# Reading a nanobody interface on biotin carboxyl carrier protein

A lysine flanked by two methionines is the landmark of this binding site. It is the residue that receives biotin in the target, the biotin carboxyl carrier protein of acetyl-CoA carboxylase from Pseudomonadota.

Target sequence: MGSIDVKAEISGSIWKVLVSEGEQVTAGDTLLIIESMKMEIPVEAPQDGIVEHLHVKETDTIEEEQVLVSIKY

Starting binder, a nanobody of 122 residues: QVQLVESGGGSVQPGGSLRLSCVVSGYTSGILLAGWFRQVPGKGLEWVSGIIIKSGRTYYADSVKGRFTISQDNAKNTVYLQMNSLKPEDTAMYYCAALIFDPDEGPDEEYWGKGTQVTVSS

Co-folded model of the target and the binder:
Amino acid sequence: MGSIDVKAEISGSIWKVLVSEGEQVTAGDTLLIIESMKMEIPVEAPQDGIVEHLHVKETDTIEEEQVLVSIKY
Amino acid sequence: QVQLVESGGGSVQPGGSLRLSCVVSGYTSGILLAGWFRQVPGKGLEWVSGIIIKSGRTYYADSVKGRFTISQDNAKNTVYLQMNSLKPEDTAMYYCAALIFDPDEGPDEEYWGKGTQVTVSS
């Protein structure tokens, strides 16, 4: 019934996308990895749900607060 | 001028503990991401741990997970690395780094400290 947008907490680039639209995820699952400041920063699902929208792809440059993934729960 | 100053390095026997500190000063906006890196002479820079300041979410390299803990004290603009169960392979120069928000819509900027030496030997 609900939806939540998972936003970037830091600027950087998308190094890996680990999920696809329609995939079921559990809180804590890694959705994608941001490279920032030579660090690989996993972006995790904040709660259980289904990946509704994947707004980014590998190599995209992203900014703080940019919506990366929408999760339906 | 942004400045990062590490402290807390030193010599310790295997199995020992050290706590590193990194004081960040001279910024006018927010710290977004802070982390610790290390370098053994003749080898590349290895990421150790990171923390997203706003959320407090922490990340660790596999080689230190369960032994090291990164934390923050935002009132003191300080990031810590608690290093427990130290091994000889943890011997390295440890650097603090931070990503700081640029309020003028420029790119966020990386800043690095000068490093603090950690030596683990019997």

Nothing here was measured; every structure and every effect on binding was predicted. Numbering runs sequentially along each chain and follows no antibody scheme.

In the starting model, the binder surrounded target Met37, Lys38 and Met39 with Leu33 from its CDR1 loop, Phe37 and Trp47 from its framework, and Ala97 and Glu110 from CDR3. CDR2 reached target Glu9, Ile41 and Pro42. All mutations were in the binder, and each variant was built on and compared with the reference, meaning the best design up to that point.

## L32Y+L33Y+L99T

The predicted verdict on L32Y+L33Y+L99T was destabilizing for binding. Binder Leu33 had rested against target Ser36, Met37, Met39 and Ile41, while the other two leucines made only glancing contact. Tyrosine may have been too bulky beside the methionines, but the variant had no reliable pose, and the three effects could not be separated.

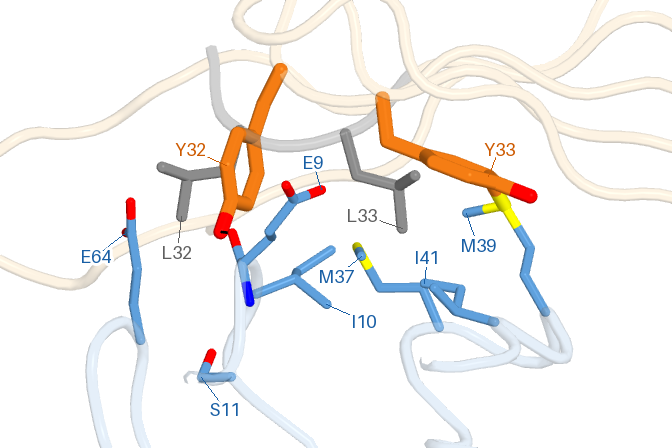
L33Y and L32Y, with old side chains in gray, new ones in orange, and target residues including Ile10, Met37, Met39 and Glu64 in blue. Dashes in these pictures mark polar contacts in a single prediction; only those that persist from model to model count as bonds in the text.

## L99V

With L99V in place, binding was expected to decrease relative to the reference. Leu99 in CDR3 had only brushed target Ser11, Ser36 and Met37. Valine is shorter and branches closer to the backbone, so it may have altered the loop's shape, although no dependable model showed this.

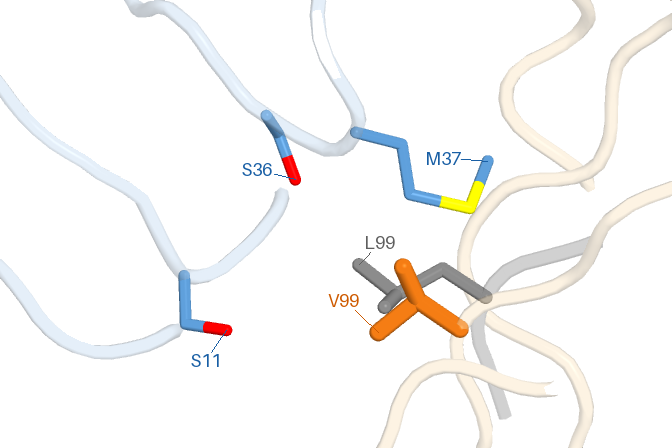
L99V beside target Ser11, Ser36 and Met37.

## A98P

When the binder acquired A98P, the complex was predicted to be much less stable. Binder Ala98 had only grazed target Met37, too light a contact to explain the loss. The new pose was uncertain, but proline restricts the backbone and lacks an amide hydrogen, which could have distorted the base of CDR3.

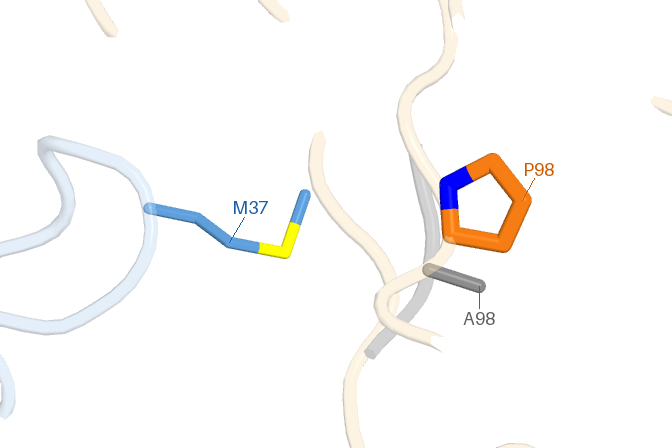
A98P beside target Met37.

## R57T+A98L+D108V

Consider R57T+A98L+D108V, which worsened predicted binding. Binder Arg57 had formed a salt bridge with target Glu9, and binder Asp108 a hydrogen bond with target Ser11. Threonine has no charge and valine no polar group, while leucine added bulk near target Met37. Without a trustworthy pose, any of these remained a possible cause.

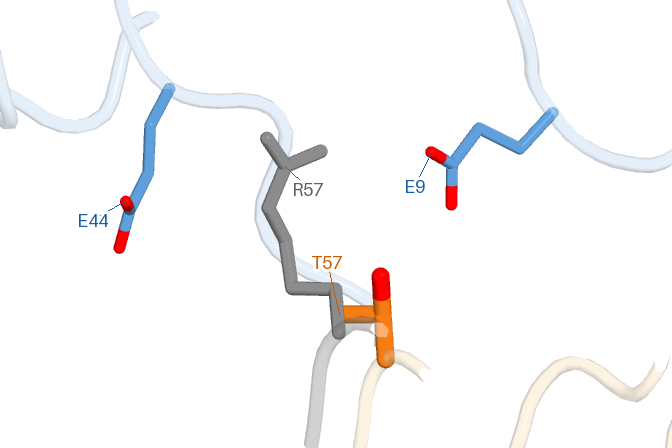
R57T with target Glu9 and Glu44.

## G35A

For G35A, the computed verdict was roughly neutral, and the mutation was not kept. Gly35 in CDR1 had lain just within reach of target Met37 and Met39, and alanine lightly touched only Met39. There was apparently room for a methyl group, but little to gain from it.

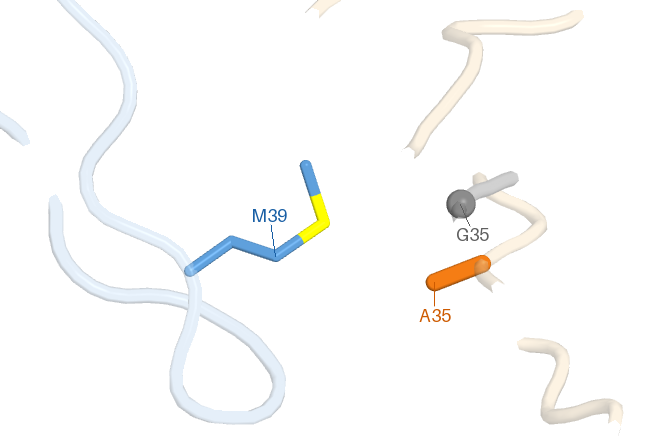
G35A next to target Met39.

## I52Y+L99V+E110D

Once I52Y+L99V+E110D was introduced, binding was expected to fall far below the reference. Binder Ile52 had leaned on target Glu9, and binder Glu110 on target Met37. The variant could not be placed with confidence. L99V had been unfavorable alone, and the larger loss here suggested a further cost, perhaps from fitting a tyrosine ring into CDR2.

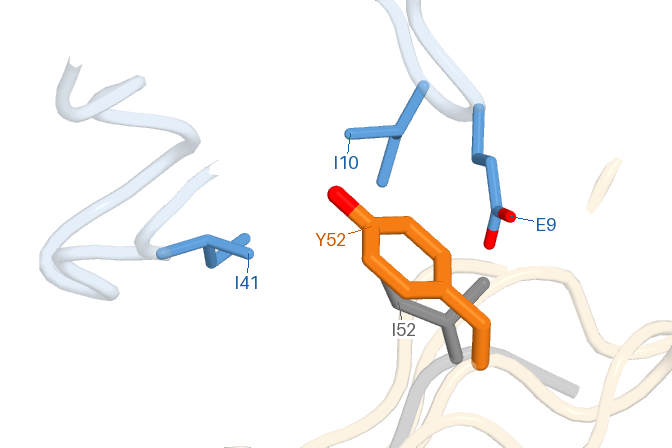
I52Y with target Glu9, Ile10 and Ile41.

## L33S+G50I+K54Q

With L33S+G50I+K54Q, the modelled complex became far less stable. Serine removed most of the binder side chain that had covered target Met37 and Met39. Isoleucine added bulk where binder Gly50 had skimmed target Met39, and glutamine removed a positive charge near target Glu65. Each was a plausible cost, though no clear pose emerged.

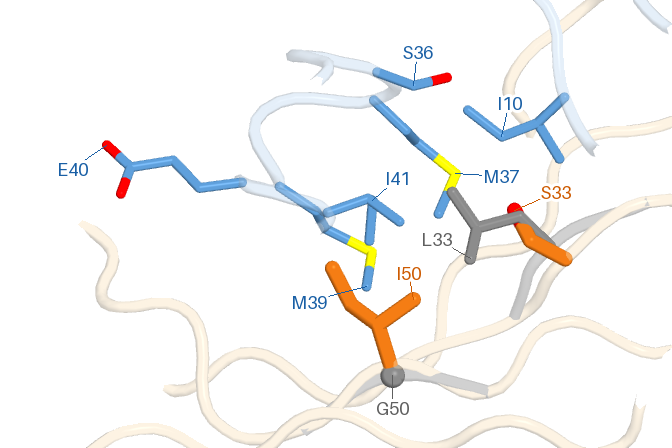
L33S and G50I laid onto the earlier design's pose, with target residues including Met37, Met39 and Ile41.

## L33T+G35M+Y59V

The combination L33T+G35M+Y59V weakened computed binding. The ring of binder Tyr59 had lain against target Ile41 and Pro42, a surface that valine would struggle to span. Threonine likewise shortened binder position 33, while methionine may have crowded the target methionines from position 35. The geometry was too uncertain to check these readings.

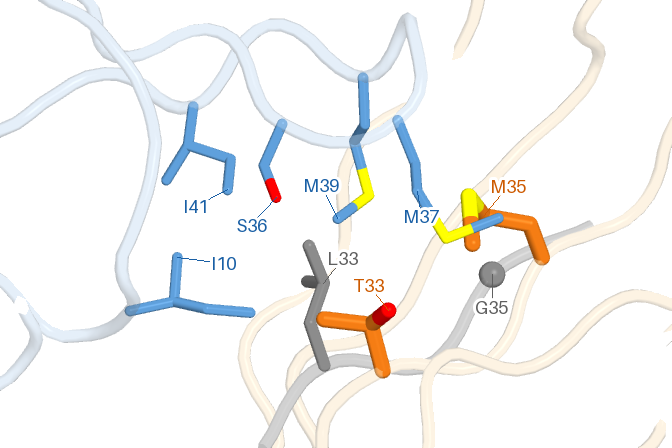
L33T and G35M among target Ile10, Ser36, Met37, Met39 and Ile41.

## L33R+S55T+A97S

The prediction for L33R+S55T+A97S was strongly destabilizing. Binder Leu33 and Ala97 had both given target Met37 nonpolar neighbors, and binder Ser55 had hydrogen-bonded to target Glu9. Threonine retained a hydroxyl, so putting a charge and a polar group beside methionine seemed the likelier problem, though there was no reliable structure to confirm it.

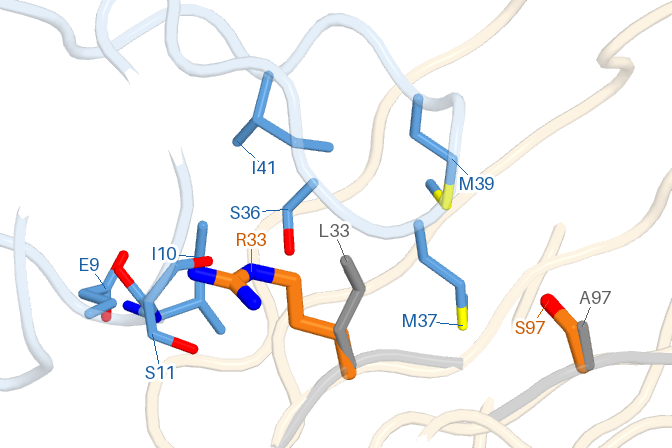
L33R and A97S laid onto the earlier design's pose, with target residues including Ser36, Met37 and Met39.

## A97M

With A97M alone, binding was expected to decrease. The methyl group of binder Ala97 already met target Met37, so a longer side chain may have had nowhere to go, however well it matched in hydrophobicity. No convincing pose was found, and the starting design remained the reference.

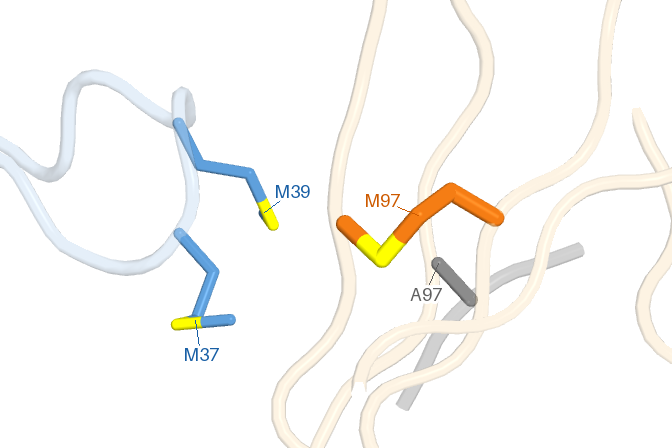
A97M beside target Met37 and Met39.

## L32Q

When the binder acquired L32Q, the complex was predicted to be more stable, and this variant became the reference. Leu32 in CDR1 had scarcely reached target Ile10 and Glu64. Glutamine settled against both and formed hydrogen bonds with target Glu64 and with the side chain and backbone of target Ser11. Its amide can both donate and accept hydrogen bonds, which probably suited this polar edge of the site. Nearby, binder Ile52 gained contact with target Ile10, while binder Leu33 lost target Ile41.

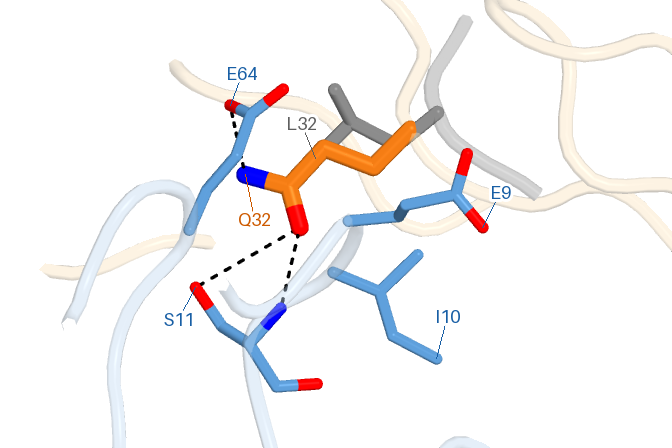
L32Q with target Glu9, Ile10, Ser11 and Glu64.

## I52R

Consider I52R, which greatly worsened predicted binding. Ile52 in CDR2 had been nestled against target Glu9 and Ile10. An arginine near a glutamate might look attractive, but the variant had no credible pose. Binder Arg57 already paired with that glutamate, so the mutation may have traded useful packing for a redundant charge.

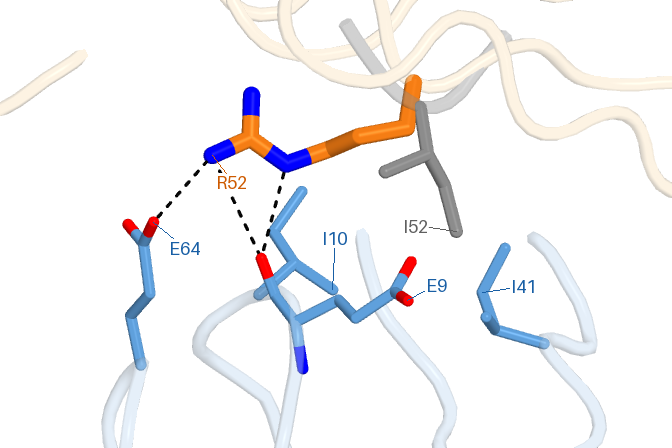
I52R with target Glu9, Ile10, Ile41 and Glu64.

## G35D+S55N+D108M

The computed verdict on G35D+S55N+D108M was strongly destabilizing. Binder Asn55 preserved the hydrogen bond to target Glu9, but binder Met108 merely rested on target Ser11, where aspartate had made a hydrogen bond. Binder Asp35 pressed a carboxylate against target Met39, probably a costly place for a charge. Binder Ile52 also shifted from target Glu9 and Ile10 to Ile41, so the disturbance extended beyond the mutated positions.

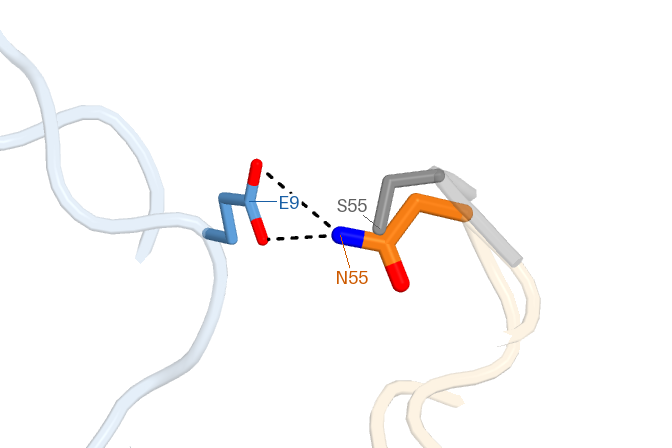
S55N beside target Glu9.

## Q32G+L33V+K54R

Once Q32G+L33V+K54R was introduced, binding was expected to drop sharply. Glycine erased the glutamine's contacts with target Ile10, Ser11 and Glu64. Valine still reached target Ile10 and Met39 but lost Ser36 and Met37. Arginine preserved the salt bridges to target Glu64 and Glu65 that binder Lys54 made in this reference, which pointed to the CDR1 mutations as the likelier cause.

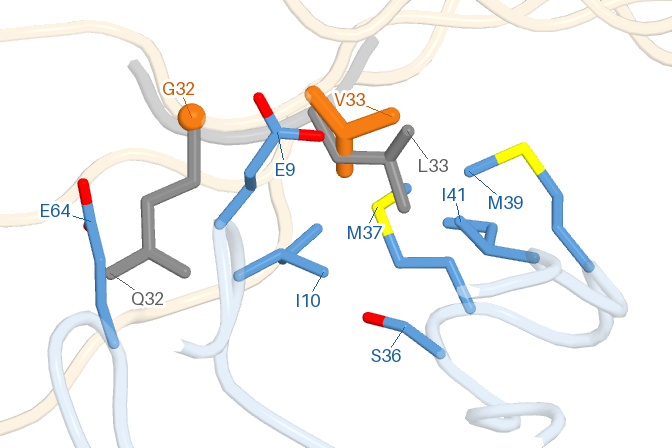
L33V and Q32G with target residues including Ile10, Ser36, Met37, Met39 and Glu64.

## S55K+L99Q+D108N

With S55K+L99Q+D108N, the modelled complex was less stable. Binder Lys55 touched target Glu9 without the serine's hydrogen bond. In CDR3, Gln99 exchanged packing against target Ser11 for faint contacts nearby, and Asn108 held no lasting contact. Binder Gln32 also lost its hydrogen bonds to target Ser11 and its packing against Glu64, suggesting that these polar contacts depended on one another.

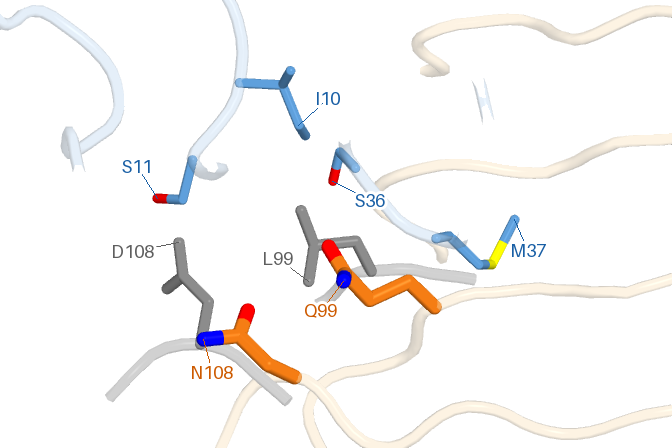
L99Q and D108N with target Ile10, Ser11, Ser36 and Met37.

## Q32V+G50D+R57H

The combination Q32V+G50D+R57H made computed binding much worse. Valine lacked the amide that had engaged target Ser11 and Glu64, and aspartate brought a charge close to target Met39. Histidine, shorter than arginine and mostly neutral, was an unlikely salt-bridge partner for target Glu9. These remained chemical inferences because the pose was unresolved.

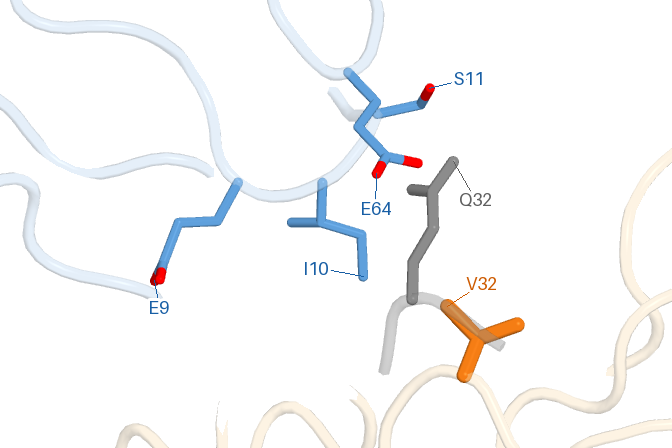
Q32V with target Glu9, Ile10, Ser11 and Glu64.

## Q32K+K54R+P107E

The prediction for Q32K+K54R+P107E was about neutral, so the reference stood. Binder Lys32 gave up the glutamine's hydrogen bonds but stayed against target Ile10 and formed a salt bridge with Glu64, possibly an even trade. Binder Arg54 kept the bridges to target Glu64 and Glu65, and position 107 stayed clear of the target. Binder Leu33 regained target Ile41 as binder Ile52 lost target Ile10.

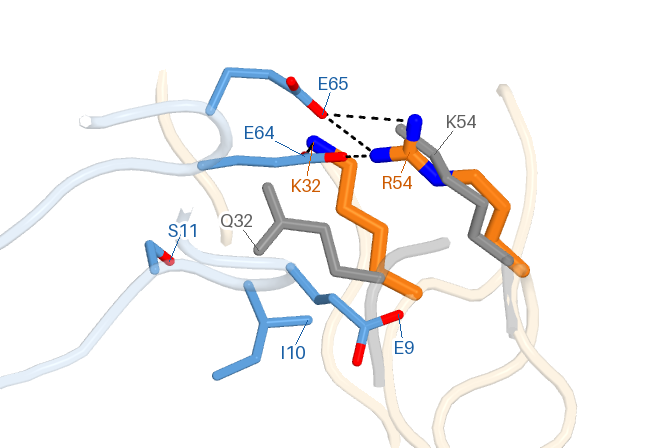
Q32K and K54R with target Glu9, Ile10, Ser11, Glu64 and Glu65.

## P107E+E109I+E110D

With P107E+E109I+E110D in CDR3, binding was expected to increase, and all three mutations entered the reference. Binder positions 107 and 109 had no persistent target contact before or after, and Asp110 lay against target Met37 as the glutamate had. The new contact was between framework Trp112 and target Lys38. A subtle adjustment of CDR3 may have allowed it, but the contacts did not reveal which mutation mattered.

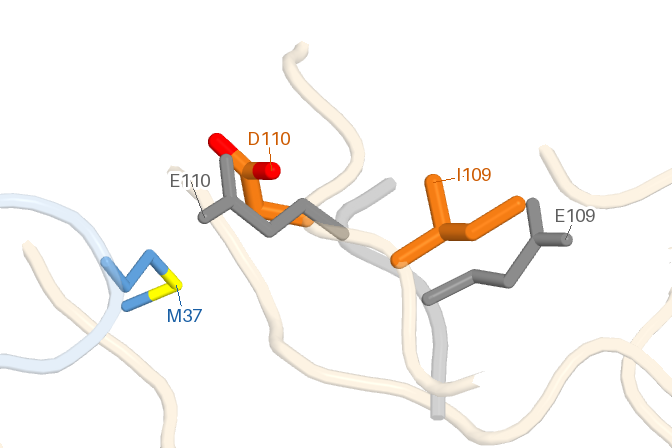
E110D and E109I with target Met37.

## L33F

When the binder acquired L33F, the complex was predicted to be far less stable. Phenylalanine kept contact with target Ile10, Met37 and Met39 but lost Ser36. Although binder Leu99 gained target Ile10 and Met37, binder Ala97 lost Met37, and framework Phe37 and Trp112 both lost target Lys38. The larger ring may have acted as a wedge, shifting the target's central turn away from the framework.

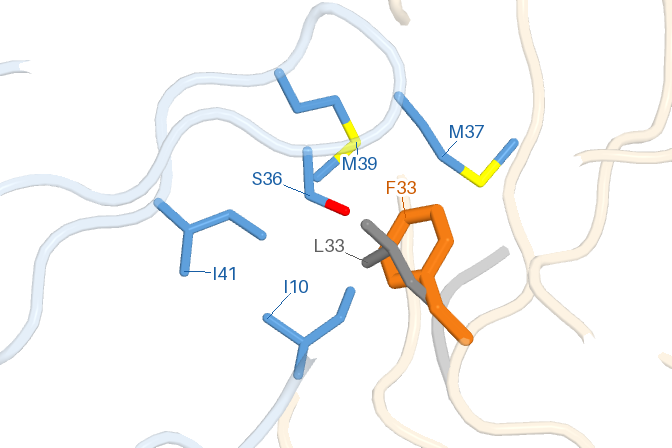
L33F among target Ile10, Ser36, Met37, Met39 and Ile41.

## The resulting design

The best design overall carried L32Q+P107E+E109I+E110D. Its predicted binding was far better than that of the starting nanobody, and its interface was modelled with moderate confidence.

Final sequence: QVQLVESGGGSVQPGGSLRLSCVVSGYTSGIQLAGWFRQVPGKGLEWVSGIIIKSGRTYYADSVKGRFTISQDNAKNTVYLQMNSLKPEDTAMYYCAALIFDPDEGEDIDYWGKGTQVTVSS

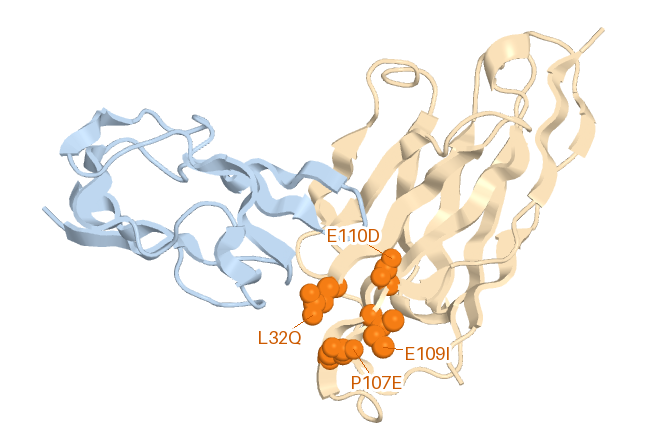
The whole final complex, with the target in pale blue, the binder in pale orange, and the side chains of L32Q+P107E+E109I+E110D as orange spheres.

## What the predictions favored against this target

At the center, the predictions favored a closely fitted, largely nonpolar seat for target Met37, Lys38 and Met39. Binder Leu33 spanned both methionines, with a small Ala97 beside target Met37. Framework aromatics completed the seat, Trp47 against target Met39 and Phe37 and Trp112 against target Lys38, although none of them was varied. Binder Ile52 and Tyr59 extended the packing to target Ile10, Ile41 and Pro42.

Around the rim, they favored polar partners: Gln32 for target Ser11 and Glu64, Asp108 for target Ser11, Ser55 and Arg57 for target Glu9, and a positive charge at binder position 54 for target Glu64. Lysine appeared tolerable at binder position 32 in one combination. In CDR3, Glu107, Ile109 and Asp110 were supported only as a group.

The clearest things to avoid, each shown by a single mutation, were phenylalanine at binder position 33, arginine at 52, methionine at 97, proline at 98 and valine at 99. Combined variants also argued, less directly, against shrinking Leu33, placing charges at binder positions 33, 35 or 50 beside the target methionines, and stripping target Glu9 or Ser11 of their polar partners.